Biochemist: The starting design is a 79-residue minibinder against a bacterial NIPSNAP domain-containing protein.

Target: MKELGGHQHLGEIYEMRTYTYEPGAMPELLKRWADSLPDREKFSPLAAGMYTELGNLNKWMHIWPYKDLNHRAEVRAESSKLPNWPSGAPGRISQENKIMIPASCSPMH

Starting binder: SKLEELMDRYGIAPAPDQSLNPNEPVRFFKGGRPYILTTSQFMRWAMFRGRSLLNPDLTEEEKSRIWTEEAERLARENQ

This is the structural model for those sequences.
């Protein structure tokens, strides 16, 4: 088994975006995301997403990896030019954004 | 169907309620198999997937394999 040293990918950050929608919005929202996500991913990939199926309010949470904040700014500037992004559906009530840094990010001495 | 393809291709999973309770189960479909992970485990899988998506040295085949292996590893922690 080869040692994996020497190709350390420097830091990454994750943005978790959580949107709250009125009940019943998830099928149309997911359909619109399926249609637009391939174009958006030309700039940077989606790591994962999670949606709720129960309750009076539906949440749509999605996580994006970026190399750093400059990379995020570049991606958002370019993706904002897409005619079908950001993807959304009627009934959005609110949104919340968090930047997460994995604990394994190496400190420089 | 289309939703199953979306779940498998993009790592999208249903959650049981409006909260992200770390102990609540999440069921998603990967590599032709369903998995049950806690929400906390799914978030760890998501970060693993995200890191691999930024790695230019991995082929699509390698990514698919390691994502499936990671889901299996996390599911075994529930034993």
């Amino acid at each position: 088994m080869k040692e994996l040293g020497g190709h350390q990918h420097l830091g990454e950050i994750y943005e978790m975006r959580t949107y709250t929608y009125e009940p019943g919005a998830m099928p149309e929202l997911l359909k619109r995301w399926a249609d637009s996500l391939p174009d958006r991913e030309k700039f940077s990939p989606l790591a994962a997403g999670m949606y709720t199926e129960l309750g009076n309010l539906n949440k749509w949470m999605h996580i994006w990896p970026y190399k750093d904040l400059n990379h995020r700014a570049e991606v958002r500037a370019e993706s904002s030019k897409l005619p079908n992004w950001p993807s959304g559906a009627p009934g959005r009530i609110s949104q919340e954004n968090k930047i997460m840094i994995p604990a394994s990010c190496s400190p420089m001495h | 169907s289309k939703l199953e393809e979306l779940m498998d291709r993009y790592g999208i999973a249903p959650a049981p309620d409006q909260s992200l309770n770390p102990n609540e189960p999440v069921r998603f479909f990967k590599g032709g198999r369903p998995y049950i992970l806690t929400t906390s485990q799914f978030m760890r899988w998501a970060m693993f997937r995200g890191r691999s998506l930024l790695n230019p040295d991995l082929t699509e085949e390698e990514k698919s394999r390691i994502w499936t292996e990671e889901a299996e590893r996390l599911a075994r922690e529930n034993q």

How does it sit?

Structural biologist: Every structure and outcome here is a computed prediction, with no assay behind it. The binder's first strand and flanking loops run along a target strand, making backbone hydrogen bonds to Gly49, Tyr51 and Glu53. Its first helix lies against the target's helical Ala34, Leu37 and Glu41, while its second covers a greasy patch of sheet around Met50, Met61 and Ile63.

Biochemist: Take G11Q+A13E. The binder's loop residue Gly11 hydrogen-bonds to the target's Gly49, and its strand residue Ala13 to Gly49 and Tyr51, all through the backbone. What happens?

Structural biologist: The variant is far less likely to bind, by the model, and has no reliable placement. Larger side chains may crowd the close backbone pairing, though either swap could be responsible. The starting design remains the running best.

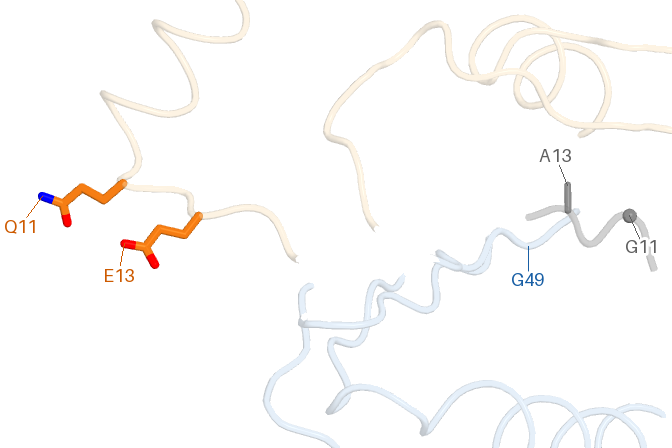
G11Q+A13E near the target's Gly49, with old side chains gray, new ones orange and target residues blue. These views use one predicted model apiece and draw its polar contacts as dashes; the discussion ignores those that don't recur across predictions.

Biochemist: What about Q18F+L54Q? The binder's Gln18, in a loop, touches the target's Leu57 and hydrogen-bonds to its backbone. Leu54, in the second helix, meets the target's Pro65 and Tyr66.

Structural biologist: This pair is predicted to bind more tightly and becomes the running best. Phe18 rests against the target's Met50, Thr52, Lys59 and Met61, while Gln54 only grazes its Gly11 and Pro65. The binder's Met43 also reaches the target's Met100. An aromatic ring plausibly suits those methionines, but the swaps share the credit.

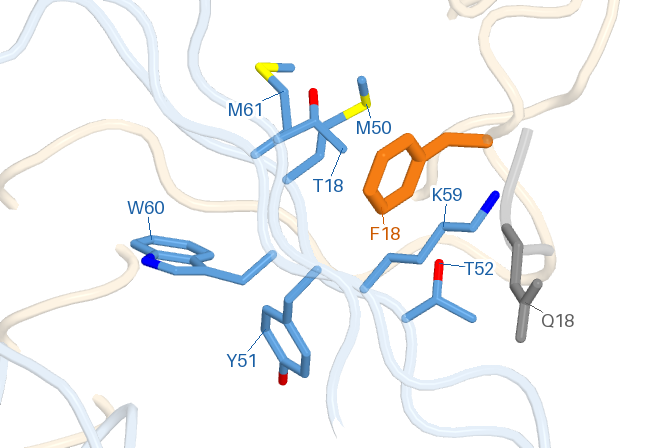
Q18F among target residues including Met50, Thr52, Lys59 and Met61.

Biochemist: In the binder's second helix, Arg49 hydrogen-bonds to the backbone of the target's Leu46 and Ala47. How does R49E fare?

Structural biologist: It is predicted to weaken binding drastically, and the model cannot settle on an arrangement. Arginine donates hydrogen bonds to backbone carbonyls, which glutamate cannot do, so an anchor is probably lost. Arg49 stays.

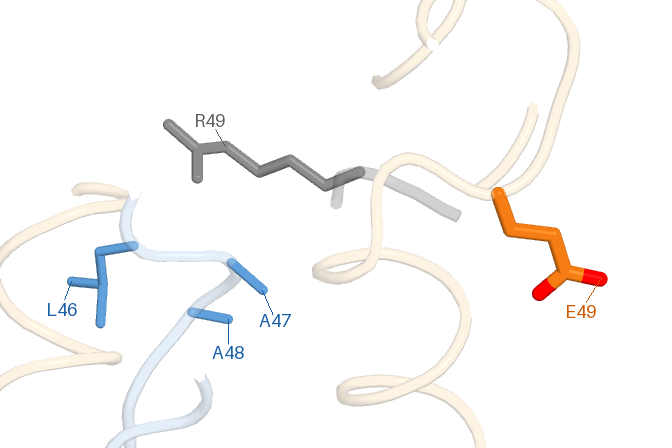
R49E beside the target's Leu46, Ala47 and Ala48.

Biochemist: And M43F+A46E, in the same helix? Met43 contacts the target's Ile63 and Met100, and Ala46 just brushes its Ala47, Ala48 and Ile63.

Structural biologist: Predicted binding is much worse, with no trustworthy complex to inspect. A rigid ring might not fit where methionine bends, or glutamate might bury a charge against nonpolar residues. Neither is kept.

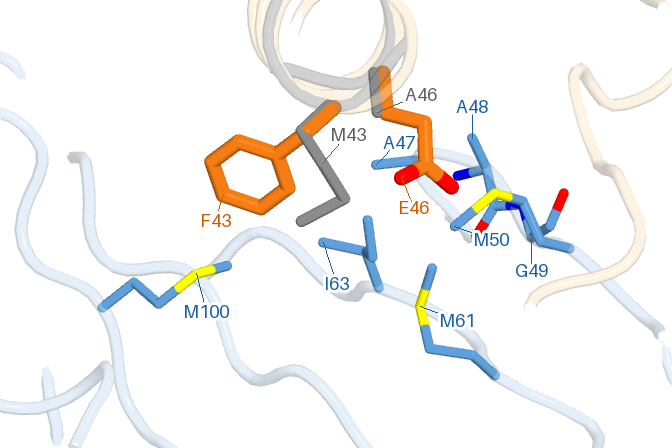
M43F+A46E near target residues including Ala47, Ala48, Ile63 and Met100.

Biochemist: Farther along that helix, the binder's Leu53 leans on Pro45 in a target loop. What does L53D do?

Structural biologist: It is predicted to be strongly deleterious, so leucine stays. Asp53 lands near the target's Glu41, probably trading a hydrophobic contact for repulsion between negative charges. The binder's Phe42 and Met43 also lose the target's Ala48 and Met100, respectively, although new contacts appear elsewhere.

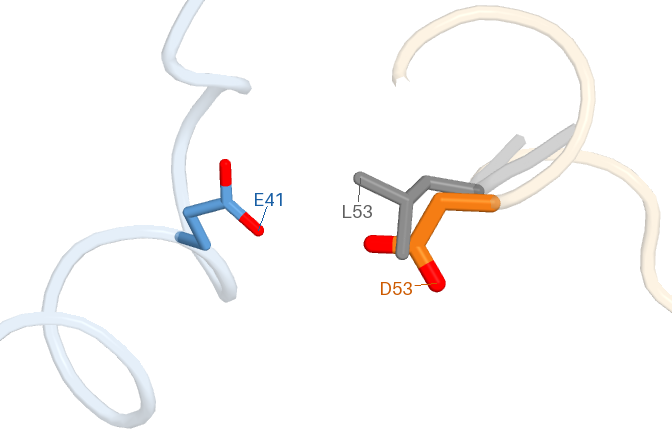
L53D beside the target's Glu41.

Biochemist: The binder's loop residue Asp17 makes only glancing contact with the target's Leu57. What comes of D17L?

Structural biologist: The variant is predicted to bind more weakly and is dropped. Leu17 finds no lasting partner, so it may simply leave a greasy side chain in water. Other binder residues gain contacts, so the interface alone doesn't explain the decline.

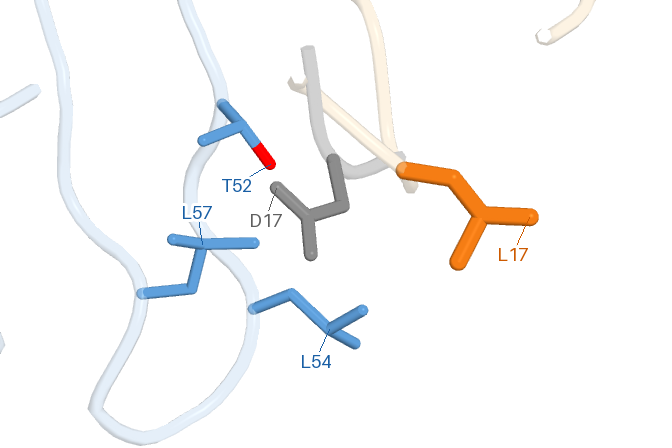
D17L near the target's Thr52, Leu54 and Leu57.

Biochemist: Consider F18Y+L53F. The binder's Phe18 sits against the target's Met50, Thr52, Lys59 and Met61, and its Leu53 against Pro45.

Structural biologist: By the model, this one is much less likely to bind, and the running best stands. Tyr18 hydrogen-bonds to the target's Thr18 but leaves Met50, and Phe53 touches Glu41 as well as Pro45. The binder's Met43 loses the target's Met100. The new hydrogen bond may not repay the disturbed packing, though either swap could be at fault.

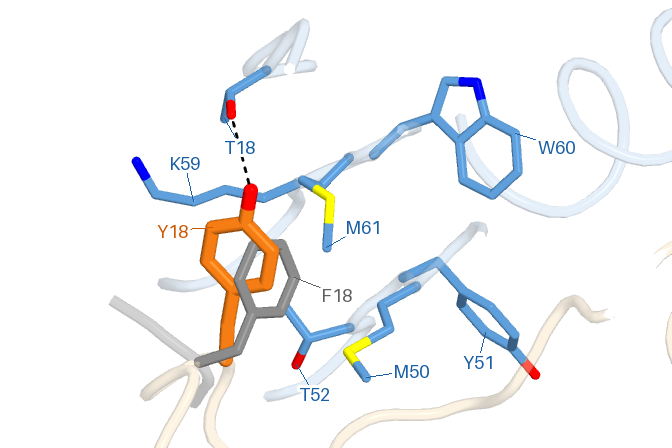
F18Y among target residues including Thr18, Met50, Lys59 and Met61.

Biochemist: What of M7L+L53F? Met7, in the binder's first helix, lightly touches the target's Leu30 and Tyr51, and Leu53 still meets its Pro45.

Structural biologist: The pair is predicted to bind far worse, with no dependable docking, and is discarded. Both variants containing Phe53 fare badly, which suggests the ring is a poor fit, but it never appears alone.

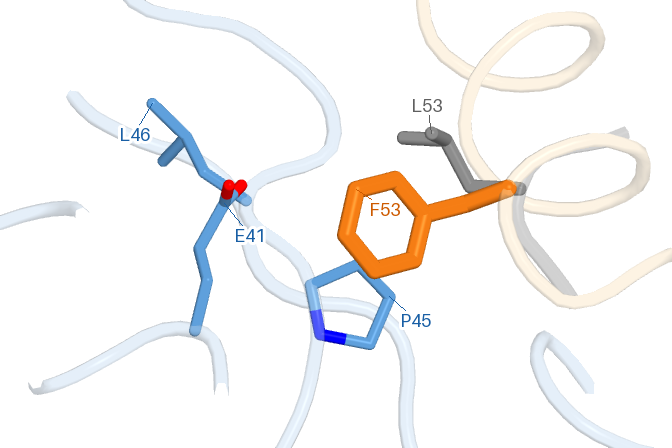
L53F near the target's Glu41, Pro45 and Leu46.

Biochemist: Thr39, in the binder's second helix, now scarcely reaches the target's Met50. How does T39F turn out?

Structural biologist: It is predicted to strengthen binding and joins the running best. Phe39 contacts Met16, Met50 and Met61 on the target's sheet. As a lone swap, it earns the credit, probably because a large nonpolar ring fills space among flexible methionines that a small, polar threonine leaves empty.

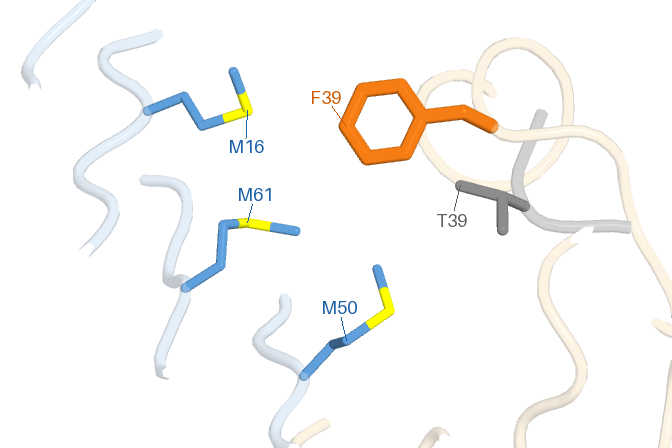
T39F with the target's Met16, Met50 and Met61.

Biochemist: Now A15Q+L53T. Ala15, just past the binder's first strand, touches the target's Met50 and shares a backbone hydrogen bond with Tyr51. The binder's Leu53 lies on the target's Pro45.

Structural biologist: Weaker binding is predicted, so neither carries forward. Gln15 keeps alanine's contacts and adds packing with Tyr51, but Thr53 has no steady partner. The binder shifts, and its Gly11 and Ala13 lose their hydrogen bonds to the target's Gly49. That frayed pairing may outweigh gains such as a hydrogen bond from the binder's Tyr10 to the target's Glu41.

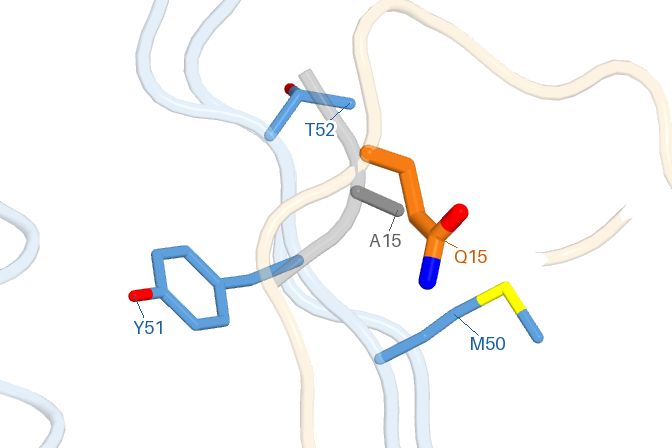
A15Q beside the target's Met50, Tyr51 and Thr52.

Biochemist: How about F18K+P56A? The binder's Phe18 now touches the target's Tyr51 along with Met50, Thr52, Lys59 and Met61. Its loop residue Pro56 has no regular target contact.

Structural biologist: These are predicted to be highly deleterious and are left behind. Neither new residue holds onto the target, and the binder moves, losing the hydrogen bond from its Gly11 to the target's Gly49. Lysine seems ill suited to a nonpolar site bordered by the positive Lys59, although removing proline could also loosen the binder.

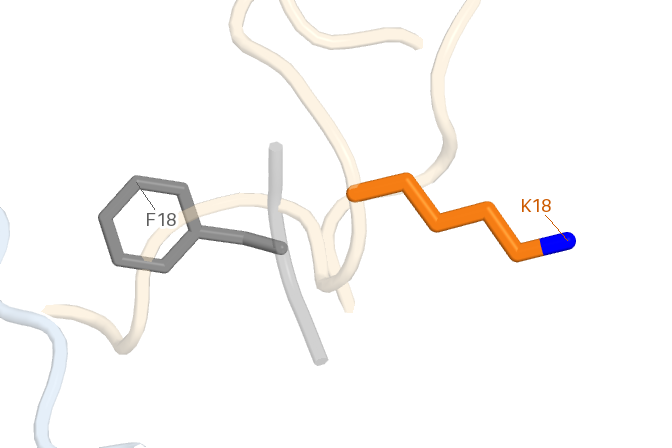
F18K, with no target residue near enough to draw.

Biochemist: And F18W+M47E? Phe18 occupies that same site, while Met47, in the binder's second helix, contacts the target's Tyr14 and Pro102.

Structural biologist: The model makes binding far less likely and offers no convincing placement. Tryptophan may be too bulky, or glutamate too polar for a surface of aromatic and proline rings. The running best is unchanged.

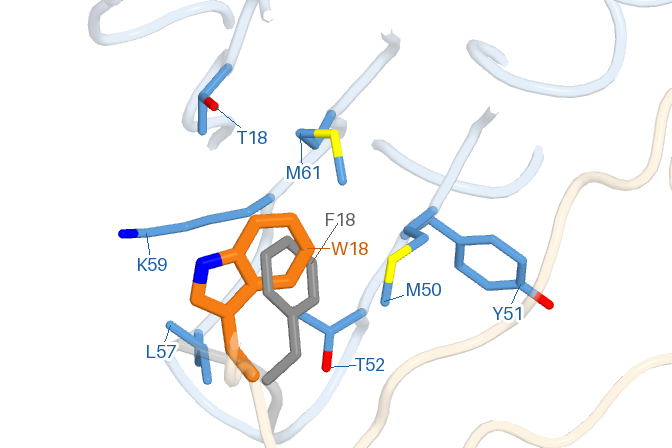
F18W among target residues including Met50, Thr52, Lys59 and Met61.

Biochemist: Take Y10F+A15Q. Tyr10, in the binder's first helix, lies against the target's Leu37 and Pro38, and Ala15 meets its Met50 and Tyr51.

Structural biologist: This variant is predicted to bind worse and is set aside. Phe10 touches the target's Leu37, Glu41 and Leu46, Gln15 preserves alanine's contacts, and the binder's Asp17 gains a salt bridge to the target's Lys59. None of that explains the decline. Gln15 appears in two variants with weaker predicted binding, but never by itself.

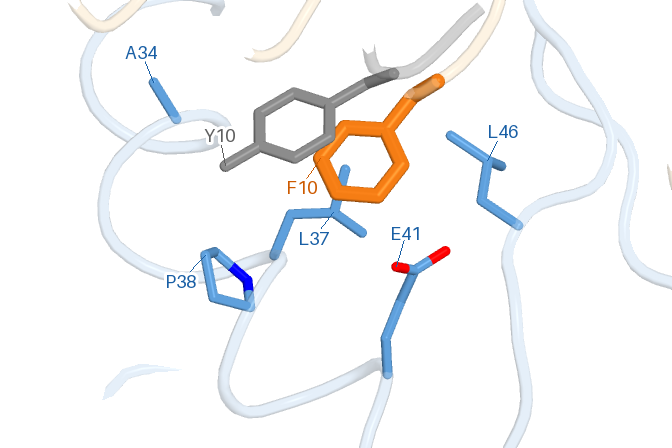
Y10F near target residues including Leu37, Pro38, Glu41 and Leu46.

Biochemist: What happens with F18Y+P56E? The binder's Phe18 spans the target's Met50, Tyr51, Thr52, Lys59 and Met61, while its Pro56 stays clear of the target.

Structural biologist: Binding is predicted to be much weaker, so both original residues remain. Tyr18 retains Met50, Lys59 and Met61 but loses the other two, and Glu56 finds no stable contact. The binder's Met43 and Met47 lose the target's Met100 and Pro102, respectively. The added hydroxyl may be unwelcome, though both tyrosine variants carry a second swap.

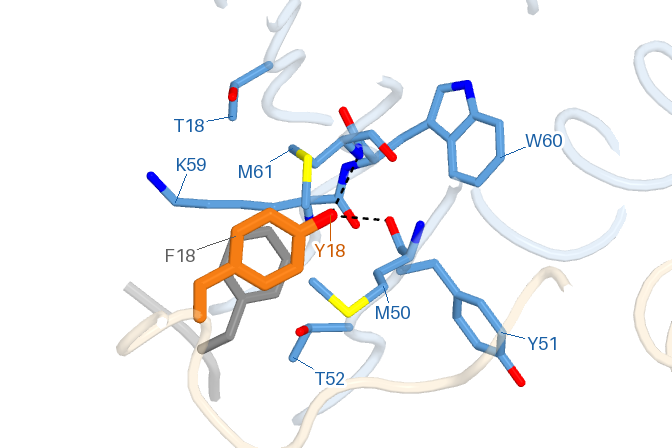
F18Y among target residues including Met50, Tyr51, Thr52 and Met61.

Biochemist: Pro14, in the binder's first strand, rests on the target's Tyr51. What does P14A do?

Structural biologist: It is predicted to weaken binding sharply, and proline stays. Ala14 still touches Tyr51 and adds Glu53, but the binder's Ile12, Ala15 and Met47 lose the target's Leu46, Met50 and Pro102, respectively. Despite new polar contacts to Glu53, the strand may need proline's rigidity to position its neighbors.

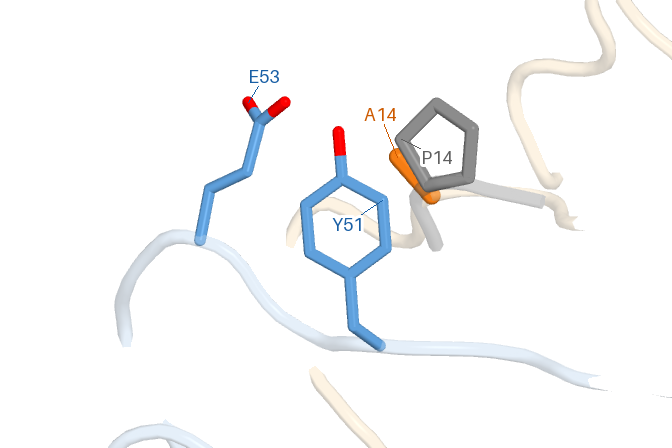
P14A beside the target's Tyr51 and Glu53.

Biochemist: And A13S+M47I? The binder's Ala13 pairs with the backbone of the target's Gly49 and Tyr51, and its Met47 touches Tyr14 and Pro102 on the target.

Structural biologist: The combination is predicted to be beneficial and becomes the running best. Ser13 keeps both backbone partners, while Ile47 keeps Tyr14 and Pro102 and adds the target's Cys105. Serine seems small enough for the pairing, and branched isoleucine may fit more snugly, but their contributions cannot be separated.

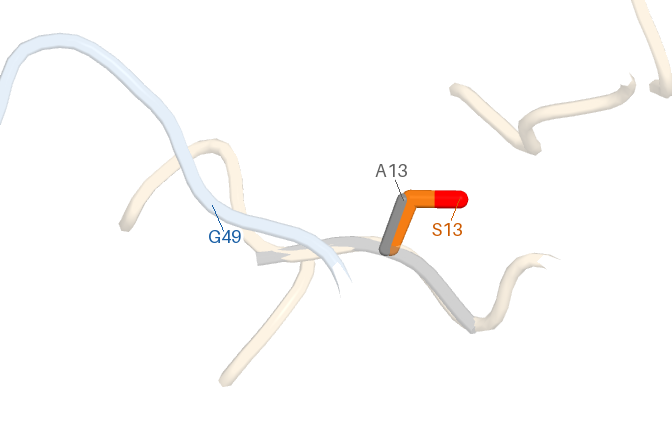
A13S beside the target's Gly49.

Biochemist: Which design comes out best overall?

Structural biologist: That one, carrying A13S+Q18F+T39F+M47I+L54Q. It is predicted to bind far better than the start, and the model is confident in its interface.

Final binder: SKLEELMDRYGISPAPDFSLNPNEPVRFFKGGRPYILTFSQFMRWAIFRGRSLQNPDLTEEEKSRIWTEEAERLARENQ

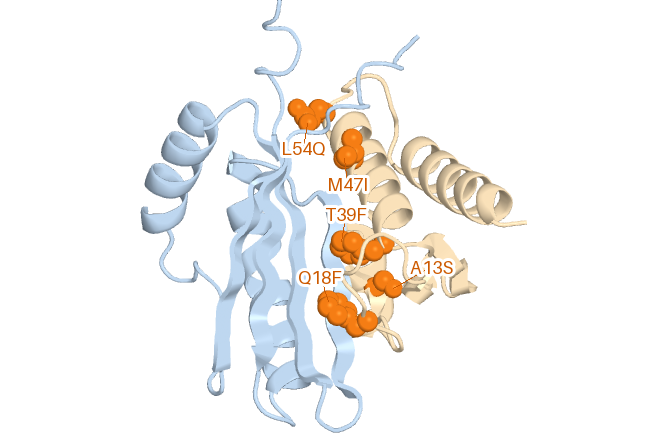
The final complex, with the target pale blue, the binder pale orange and side chains that differ from the start as orange spheres.

Biochemist: So what does this target want from a binder?

Structural biologist: The predictions favor backbone pairing with the target's Gly49 and Tyr51, with small residues at binder positions 11, 13 and 15 and a rigid Pro14. They favor phenylalanine at binder positions 18 and 39, over the methionine-rich sheet, with the clearest evidence for Phe39. In the binder's second helix, they favor nonpolar Met43 and Ile47 toward the target's Met100 and Pro102, Arg49 for hydrogen bonds to the target's backbone, and Leu53 against the target's Pro45.

They argue against acidic residues at binder positions 49 and 53, leucine at 17 and alanine at 14. Less certainly, since those swaps come in pairs, they disfavor crowding the paired strand, replacing Phe18, enlarging Leu53, or putting charge at binder positions 46 and 47, which face the target's nonpolar surface.